An aspartate sits on a helix of the phage gp6-like head-tail connector protein, its negative charge set among proline, leucine and valine side chains. This protein is the target, and the binder is a nanobody of 125 residues. Every structure and outcome here is a computer prediction, and none is a laboratory measurement.

Target sequence: MNAIPTDQGMQHLRADDDDRDYVELLLSAAEDSAAQFMNRRFYADPDLLGEAVLDGTAGVDPIVINPSVRAACLLILGSLYSNREDVVVGAGSTELPLGSRSLLTPYRIGMGV

Starting nanobody: QVQLVESGGGSVQAGGSLRLSCAASGSTSGILMLGWFRQAPGKEREGVAALVPSSGRTYYANSVKGRFTVSLDNAKNTVYLQMNSLKPEDTALYYCAAHAIELLPSGIDIQYWYWGQGTQVTVSA

Predicted complex (target, then binder):
């Protein structure tokens, strides 16, 4: 389940409604890419964070999505949508857009250890 | 910016009860979640119970549902864990934790996990 509503991704891309399922897929990939870059999971709100923590799926130092992480995910989504043939490449094979890296860097953990 | 101090740990016989306390101080207005975690020897730290102040909702690990209750005293900024019907497998070091937003002077808001020092709970058969 994505932390960003699919409607927000659709609006960001100005996508055709026929692309809704595809946009949802790419948004999931964008969120996974952001989470991997930060080395932490993020959730739509504190209640979902609490559920994940108690389920043991939240990992180390999880966060609630904030405007910076949201914007980064939408930038990644835009990059993925523009380059449709790259969508099948694993999350680690696609370089993040420079704007998204700047937005995510302050929240990144585990870099010095 | 958030300090957490646990108390209330100790030894108890199986079937007994203990109440853990965690006093929060500092920049407490940014706390999104308060909770209890535990770590038994040779195991990974696991979530036990959590409370989300904005919604008032509480969450529990399946292993403690119906036996443990988490609550918050806003006047004292203190979160409690009431542990009833204790079992030997509840033996662990119990940590209080807070997930909080802090606004840095630079204008960047960060989210951080704050942890107490831990309090030992030992349940004998």
């Amino acid at each position: 389940m994505n932390a960003i509503p699919t409607d927000q991704g659709m609006q960001h891309l100005r996508a055709d409604d026929d692309d809704r399922d595809y946009v949802e897929l790419l948004l999931s990939a964008a969120e996974d890419s952001a989470a991997q870059f930060m080395n932490r999971r993020f959730y739509a709100d504190p209640d979902l964070l609490g559920e994940a923590v108690l389920d043991g799926t939240a990992g180390v130092d999880p966060i609630v999505i904030n405007p910076s992480v949201r914007a980064a995910c939408l930038l990644i989504l835009g990059s993925l949508y523009s380059n449709r043939e790259d969508v099948v490449v694993g999350a680690g094979s696609t370089e993040l857009p420079l704007g998204s890296r700047s937005l995510l860097t302050p929240y990144r953990i585990g870099m010095g250890v | 910016q958030v300090q957490l101090v646990e108390s209330g740990g100790g030894s108890v016989q199986a079937g007994g009860s203990l109440r853990l306390s965690c006093a929060a101080s500092g920049s407490t207005s940014g706390i999104l979640m308060l909770g209890w975690f535990r770590q038994a020897p040779g195991k990974e730290r696991e979530g036990v119970a959590a409370l989300v102040p904005s919604s008032g909702r509480t969450y529990y690990a399946n292993s403690v549902k119906g036996r443990f209750t988490v609550s918050l005293d806003n006047a004292k900024n203190t979160v409690y864990l009431q542990m009833n019907s204790l079992k030997p497998e509840d033996t662990a070091l119990y940590y209080c934790a807070a997930h909080a937003i802090e606004l840095l002077p630079s204008g960047i808001d960060i989210q951080y996990w704050y942890w107490g020092q831990g309090t030992q709970v030992t349940v004998s058969a």

Residues are numbered sequentially along each chain, with no antibody numbering scheme. At the start, the binder's CDR2 loop meets that aspartate, target Asp47, while CDR1 touches target Pro46 and Val64. CDR3 reaches target Leu49, the loop around Ile63, and Tyr107. All mutations are in the binder, and each variant is made from and compared with the incumbent, the best design so far.

Problem: Could Asp109Ile boost the binder's predicted affinity for the target?

Solution: No, it likely stays level, and the starting design remains the incumbent. Asp109, in CDR3, hydrogen-bonds to target Tyr107 through both side chain and backbone. Isoleucine keeps only the backbone bond, which suggests that the carboxylate adds little.

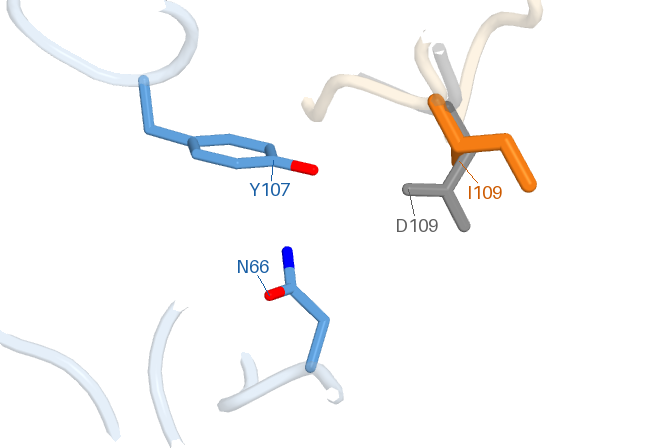
Asp109Ile near target Asn66 and Tyr107, with the old side chain gray, the new one orange and target residues blue. Only one of the repeated predictions is pictured each time, with dashes for its possible hydrogen bonds; the discussion ignores those that don't recur across predictions.

Problem: In which direction does Ser55Asp/Tyr59Thr push predicted binding?

Solution: Downward, with no reliable pose, so the incumbent stays. Both CDR2 residues originally hydrogen-bond to target Asp47, and Tyr59 also lies against Asp47, Glu51 and Leu54. An aspartate could repel this acidic patch, and threonine may be too short to reach it, but their effects cannot be separated.

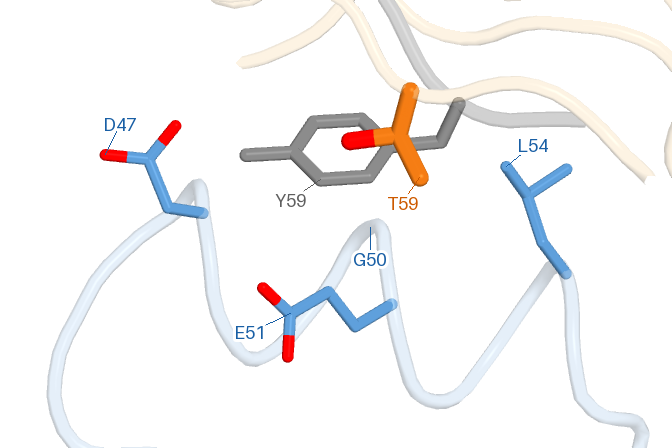
Tyr59Thr beside target Asp47, Gly50, Glu51 and Leu54.

Problem: With Leu32Phe/Asp109Asn, is the binder expected to become less sticky toward the target?

Solution: Yes, much less sticky in the prediction, and the variant is dropped. It has no dependable placement. In the incumbent, Leu32 of CDR1 rests on target Pro46 and Val64, where a phenyl ring may be too bulky. Since position 109 has already tolerated losing its charge, Leu32Phe is the likelier cause.

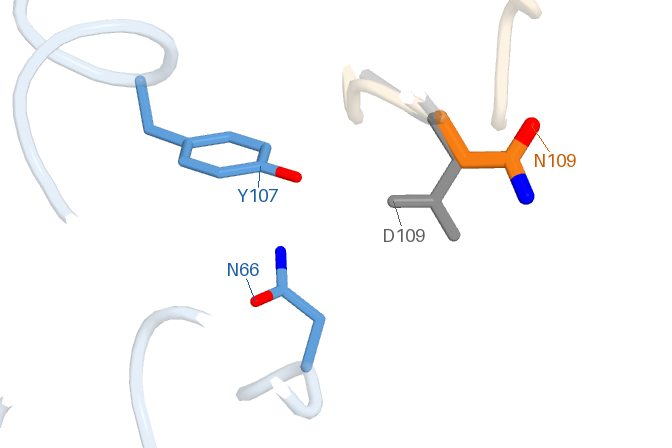
Asp109Asn near target Asn66 and Tyr107.

Problem: Predict the direction in which Tyr112Arg shifts affinity.

Solution: Upward; affinity likely rises, and this variant becomes the incumbent. Neither tyrosine nor arginine at this CDR3 position holds a steady contact with the target. Nearby binder Ile110, however, now leans on target Tyr107, so the gain may come indirectly from how the loop sits.

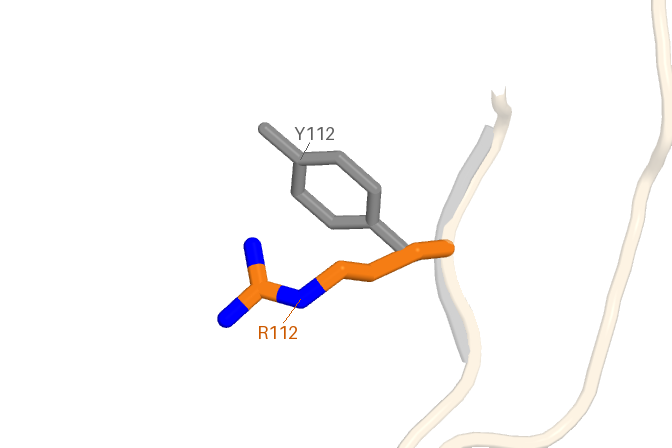
Tyr112Arg, with no target residue close enough to be drawn.

Problem: If the binder carried Tyr59His/Asp109Ile/Trp113Lys, would its modelled binding get stronger?

Solution: Yes, it is predicted to strengthen, and all three mutations are carried forward. His59 keeps the hydrogen bond to target Asp47 and the packing on Asp47 and Glu51, but gives up Leu54. Ile109 retains the backbone bond to target Tyr107. Lys113 makes no lasting contact, whereas the tryptophan lay against target Val53, Asp61 and Pro62 and hydrogen-bonded to the Pro62 backbone.

Elsewhere, binder Met33 settles onto target Leu49 and Gly50, binder Ile108 replaces Ile110 against Tyr107, and binder His99 leaves target Ile63. This repacking may outweigh the lost tryptophan contacts, though no single mutation can take the credit.

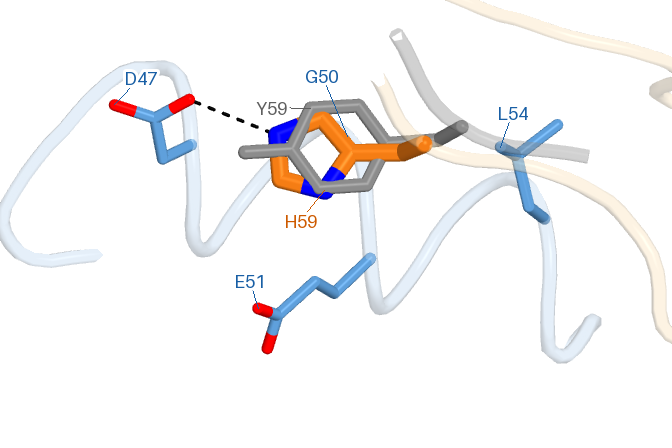
Tyr59His beside target Asp47, Gly50, Glu51 and Leu54.

Problem: Could Leu32Phe/Arg57Lys/His59Ile raise predicted affinity?

Solution: No, it likely lowers it sharply, and the incumbent stands. No convincing pose emerges. Isoleucine cannot reproduce the hydrogen bond from His59 to target Asp47, lysine alters the CDR2 side chain lying against that aspartate, and phenylalanine again replaces the leucine on target Pro46 and Val64. Any of these could contribute.

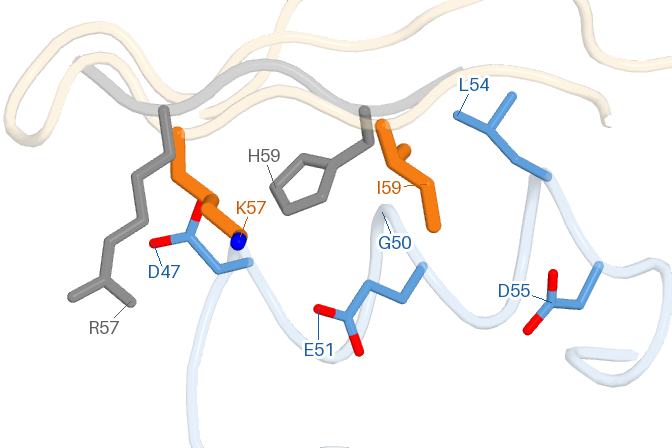
His59Ile and Arg57Lys, laid onto the earlier design's pose, near target Asp47, Glu51 and Leu54.

Problem: Which way does Leu32Ile/Ile109Phe/Gln111Val move modelled binding?

Solution: Steeply downward, so nothing is kept, and the binder's position becomes uncertain. Gln111, in CDR3, lies along target Ile63 and Val64 and hydrogen-bonds to the Val64 backbone, which a valine side chain cannot do. Isoleucine branches closer to the backbone than Leu32 and may fit differently, while Phe109 adds bulk near target Tyr107. The blame cannot be divided.

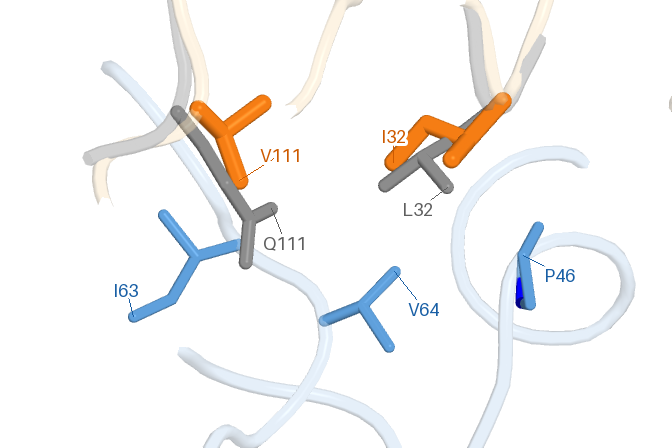
Gln111Val and Leu32Ile, laid onto the earlier design's pose, near target Pro46, Ile63 and Val64.

Problem: Does His59Tyr/His99Tyr make the binder less sticky in the model?

Solution: Yes, far less sticky by prediction, and the incumbent is unchanged. Tyr59 keeps the bond to target Asp47 and regains Leu54. Tyr99, in CDR3, keeps target Leu49 and adds Pro62. Binder Met33 gains target Val53, and binder Ile110 takes over from Ile108 against Tyr107. These contacts do not explain such a large loss.

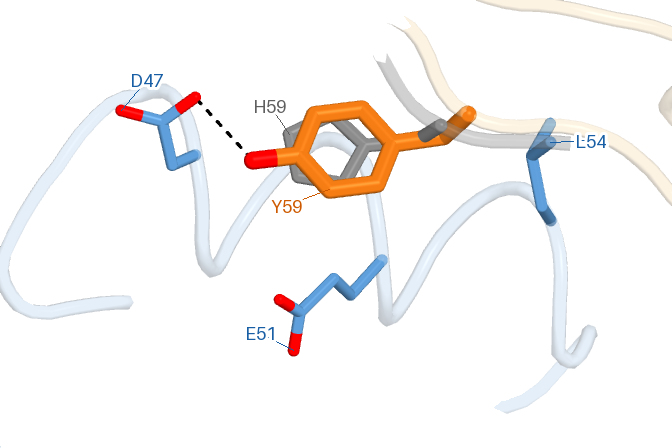
His59Tyr beside target Asp47, Glu51 and Leu54.

Problem: What shift in affinity would you predict for Met33Phe/Ile110Met?

Solution: Downward; affinity likely drops, and the variant is set aside. Phe33, in CDR1, still touches target Leu49 but trades Gly50 for Val53. Met110 packs against target Tyr107, which isoleucine only grazed, and binder Ala50 gains target Leu54. Flexible methionine may follow the helix surface at Gly50 better than a rigid ring does, though neither mutation is tested alone.

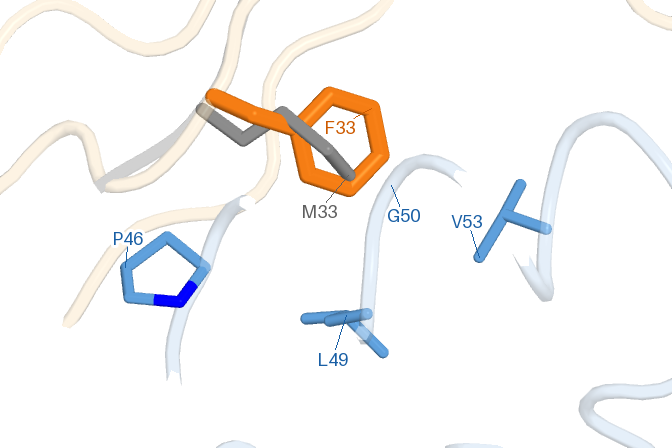
Met33Phe beside target Pro46, Leu49, Gly50 and Val53.

Problem: If the binder carried Met33Val/Ile110Val, would its predicted grip tighten?

Solution: No, it is expected to weaken greatly, so the incumbent stays. Val33 touches target Pro46 instead of Leu49 and Gly50, and Val110 has no steady contact. As Ile110 hardly reached target Tyr107 anyway, the shorter side chain at position 33 is the more plausible cause.

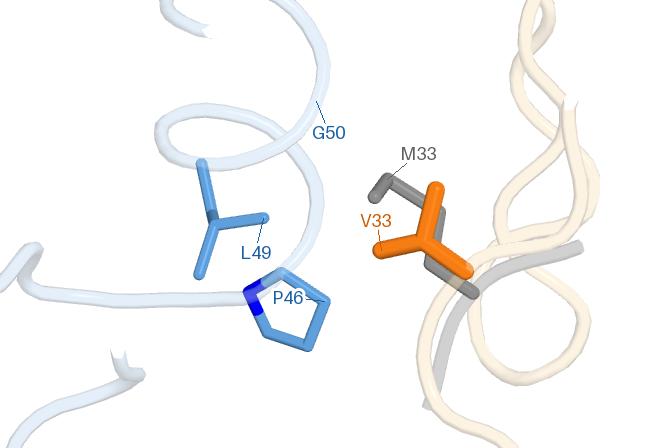
Met33Val beside target Pro46, Leu49 and Gly50.

Problem: Could Leu32Pro/Ser55Arg improve computed binding?

Solution: No, it likely reduces binding severely, and both mutations are discarded. The model settles on no clear pose. Proline removes the leucine's reach toward target Pro46 and Val64 and constrains the CDR1 backbone. Arginine has a suitable charge for target Asp47, but may be too long for the place where Ser55 makes its hydrogen bond.

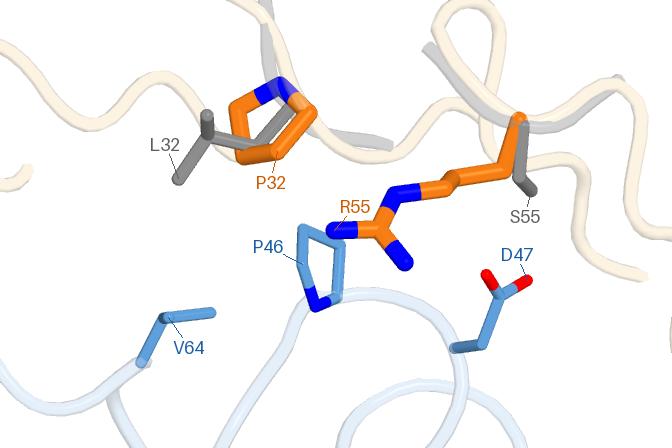
Ser55Arg and Leu32Pro, laid onto the earlier design's pose, near target Pro46, Asp47 and Val64.

Problem: In which direction does Ile101Leu/Leu103Pro push predicted binding?

Solution: Upward, making this the new incumbent. Neither CDR3 position has a steady target contact before or after, and binder Ile109 even loses its backbone bond to target Tyr107. The contacts do not account for the gain. Proline might steady the loop in a useful shape, but that is conjecture.

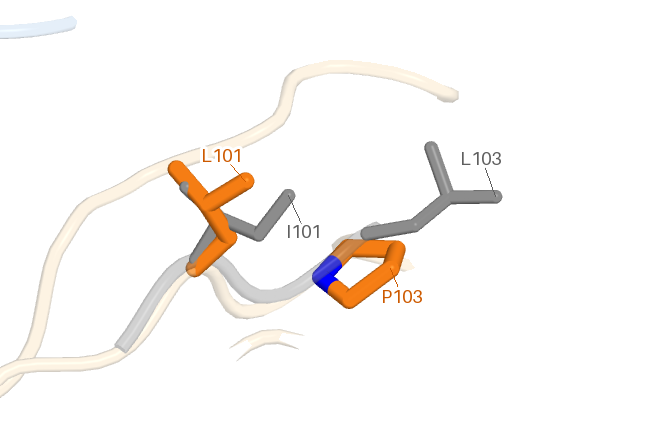
Ile101Leu and Leu103Pro, with no target residue close enough to be drawn.

Problem: With His59Tyr/Ile109Leu, is the binder expected to lose stickiness?

Solution: Yes, the predicted loss is large, and the incumbent holds. No trustworthy pose is found. Ile109 only brushes target Tyr107, whereas His59 hydrogen-bonds to target Asp47 and lies against Glu51. This second setback involving His59Tyr suggests that histidine suits the current design better, although tyrosine is compatible with the starting pose and is never restored alone.

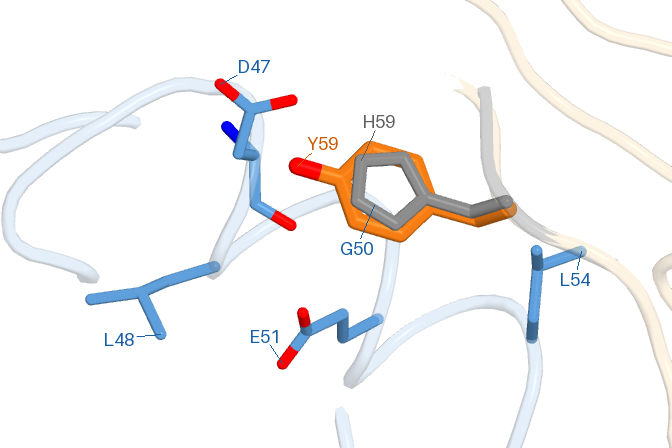
His59Tyr, laid onto the earlier design's pose, near target Asp47, Glu51 and Leu54.

Problem: Predict how Ala50Tyr/Ile108Ser shifts affinity.

Solution: In neither direction; affinity is likely about the same, and the incumbent is retained. In CDR2, Tyr50 covers target Val53 and Leu54, where alanine only skimmed Leu54. In CDR3, Ser108 gives up most of the isoleucine's packing on target Pro106 and Tyr107. Binder Met33 adds target Pro46 and binder Ile110 adds Tyr107, but binder Arg57 loses its salt bridge to Asp47. The gains and losses may cancel.

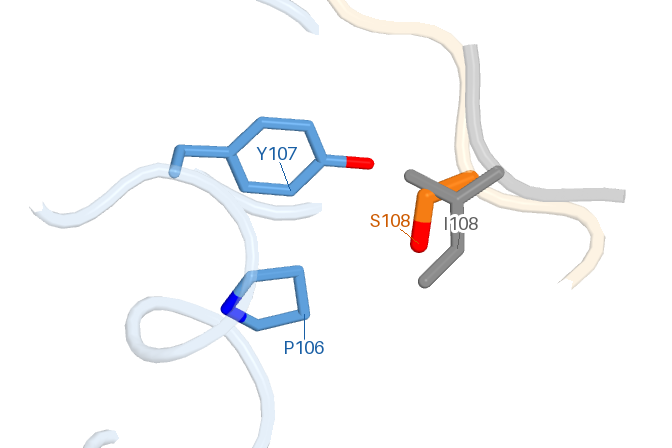
Ile108Ser beside target Pro106 and Tyr107.

Problem: If the binder carried Leu32Lys/His99Tyr, would its modelled binding get stronger?

Solution: No, it is predicted to weaken drastically, and the variant is rejected. Its placement is unresolved. Lysine brings a charge to the nonpolar contact with target Pro46 and Val64, and tyrosine enlarges the side chain resting on target Leu49. His99Tyr also features in an earlier large loss, so either mutation could be responsible.

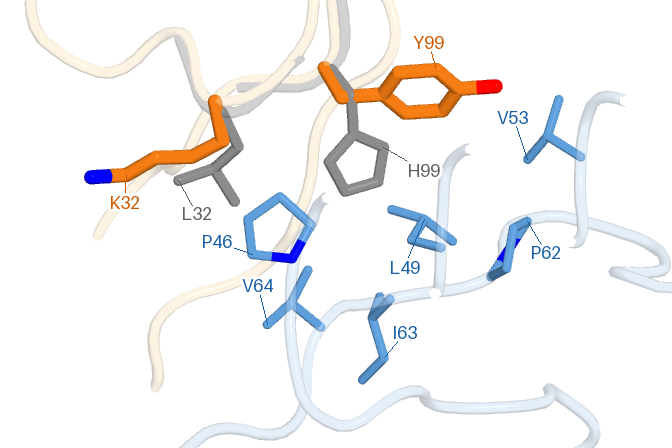
His99Tyr and Leu32Lys, laid onto the earlier design's pose, near target Pro46, Leu49, Pro62 and Val64.

Problem: Could Leu32Asn/Ser55Gly boost predicted affinity?

Solution: No, it likely falls a long way, leaving the incumbent in place. The variant has no well-defined pose. Asparagine is near leucine in size but polar, probably a poor match for target Pro46 and Val64. Glycine removes the hydroxyl that Ser55 offers target Asp47. Either change might unseat the binder.

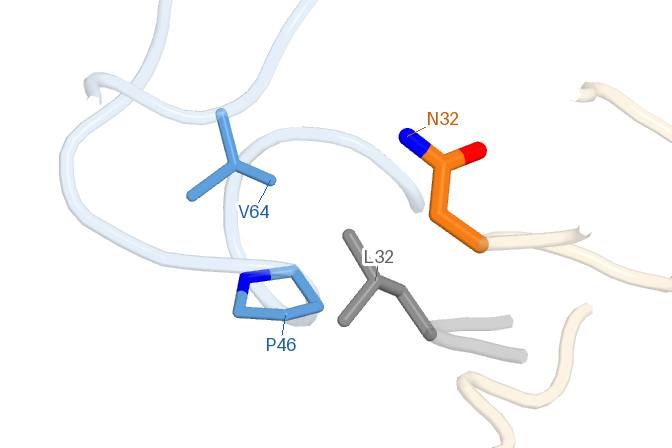
Leu32Asn, laid onto the earlier design's pose, near target Pro46 and Val64.

Problem: Which way does Leu32Arg/Val52Phe/Ile108Val push computed binding?

Solution: Far downward, so the incumbent stays. The binder adopts a different pose. Arg32 leaves target Pro46 and Val64 for Val60 and Asp61, forming a salt bridge with Asp61. Phe52, in CDR2, meets target Leu49, Val53 and Pro62, where valine sat on Pro46 and Asp47. Val108 loses target Pro106 and Tyr107 and merely grazes Gly110. The larger side chains may not fit the original pose, and the new contacts apparently fail to compensate.

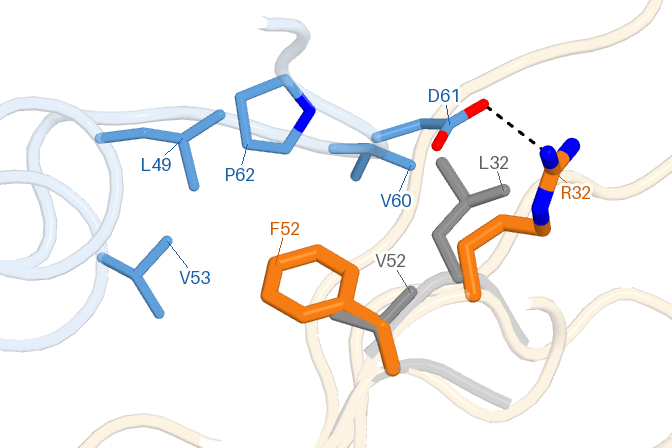
Val52Phe and Leu32Arg, with the old binder laid onto the new pose, near target Leu49, Val53, Val60, Asp61 and Pro62.

The best design overall carries Tyr59His/Ile101Leu/Leu103Pro/Asp109Ile/Tyr112Arg/Trp113Lys. It is predicted to bind far better than the starting nanobody, and its interface is modelled with confidence.

Final nanobody: QVQLVESGGGSVQAGGSLRLSCAASGSTSGILMLGWFRQAPGKEREGVAALVPSSGRTHYANSVKGRFTVSLDNAKNTVYLQMNSLKPEDTALYYCAAHALEPLPSGIIIQRKYWGQGTQVTVSA

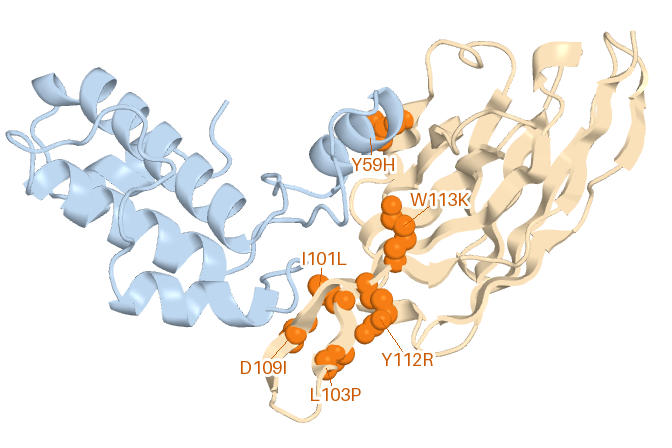
The whole final complex, with the target pale blue, the binder pale orange and side chains that differ from the start shown as orange spheres.

For this target, the predictions favor polar partners around its Asp47: a small hydrogen-bonding serine at binder position 55, a salt-bridging arginine at 57, and a histidine at 59 that also lies against target Glu51. Beside these they favor nonpolar packing, with binder Leu32 on target Pro46 and Val64, Met33 on Leu49 and Gly50, Phe37 on Val53, and Val52 on Pro46 and Asp47. From CDR3, binder His99 rests on target Leu49, Gln111 hydrogen-bonds to the Val64 backbone, and Ile108 covers Pro106 and Tyr107, though that last contact seems open to trade.

The predictions argue most consistently against replacing Leu32, since every variant that does so fares far worse, albeit always alongside other mutations. They also disfavor variants with a ring or a short side chain at 33, tyrosine at 99, or lost hydrogen-bond donors facing target Asp47. Extra contacts alone are no guarantee of improvement, and CDR3 positions with no steady target contact, such as 101, 103 and 112, are worth exploring while the central contacts are preserved.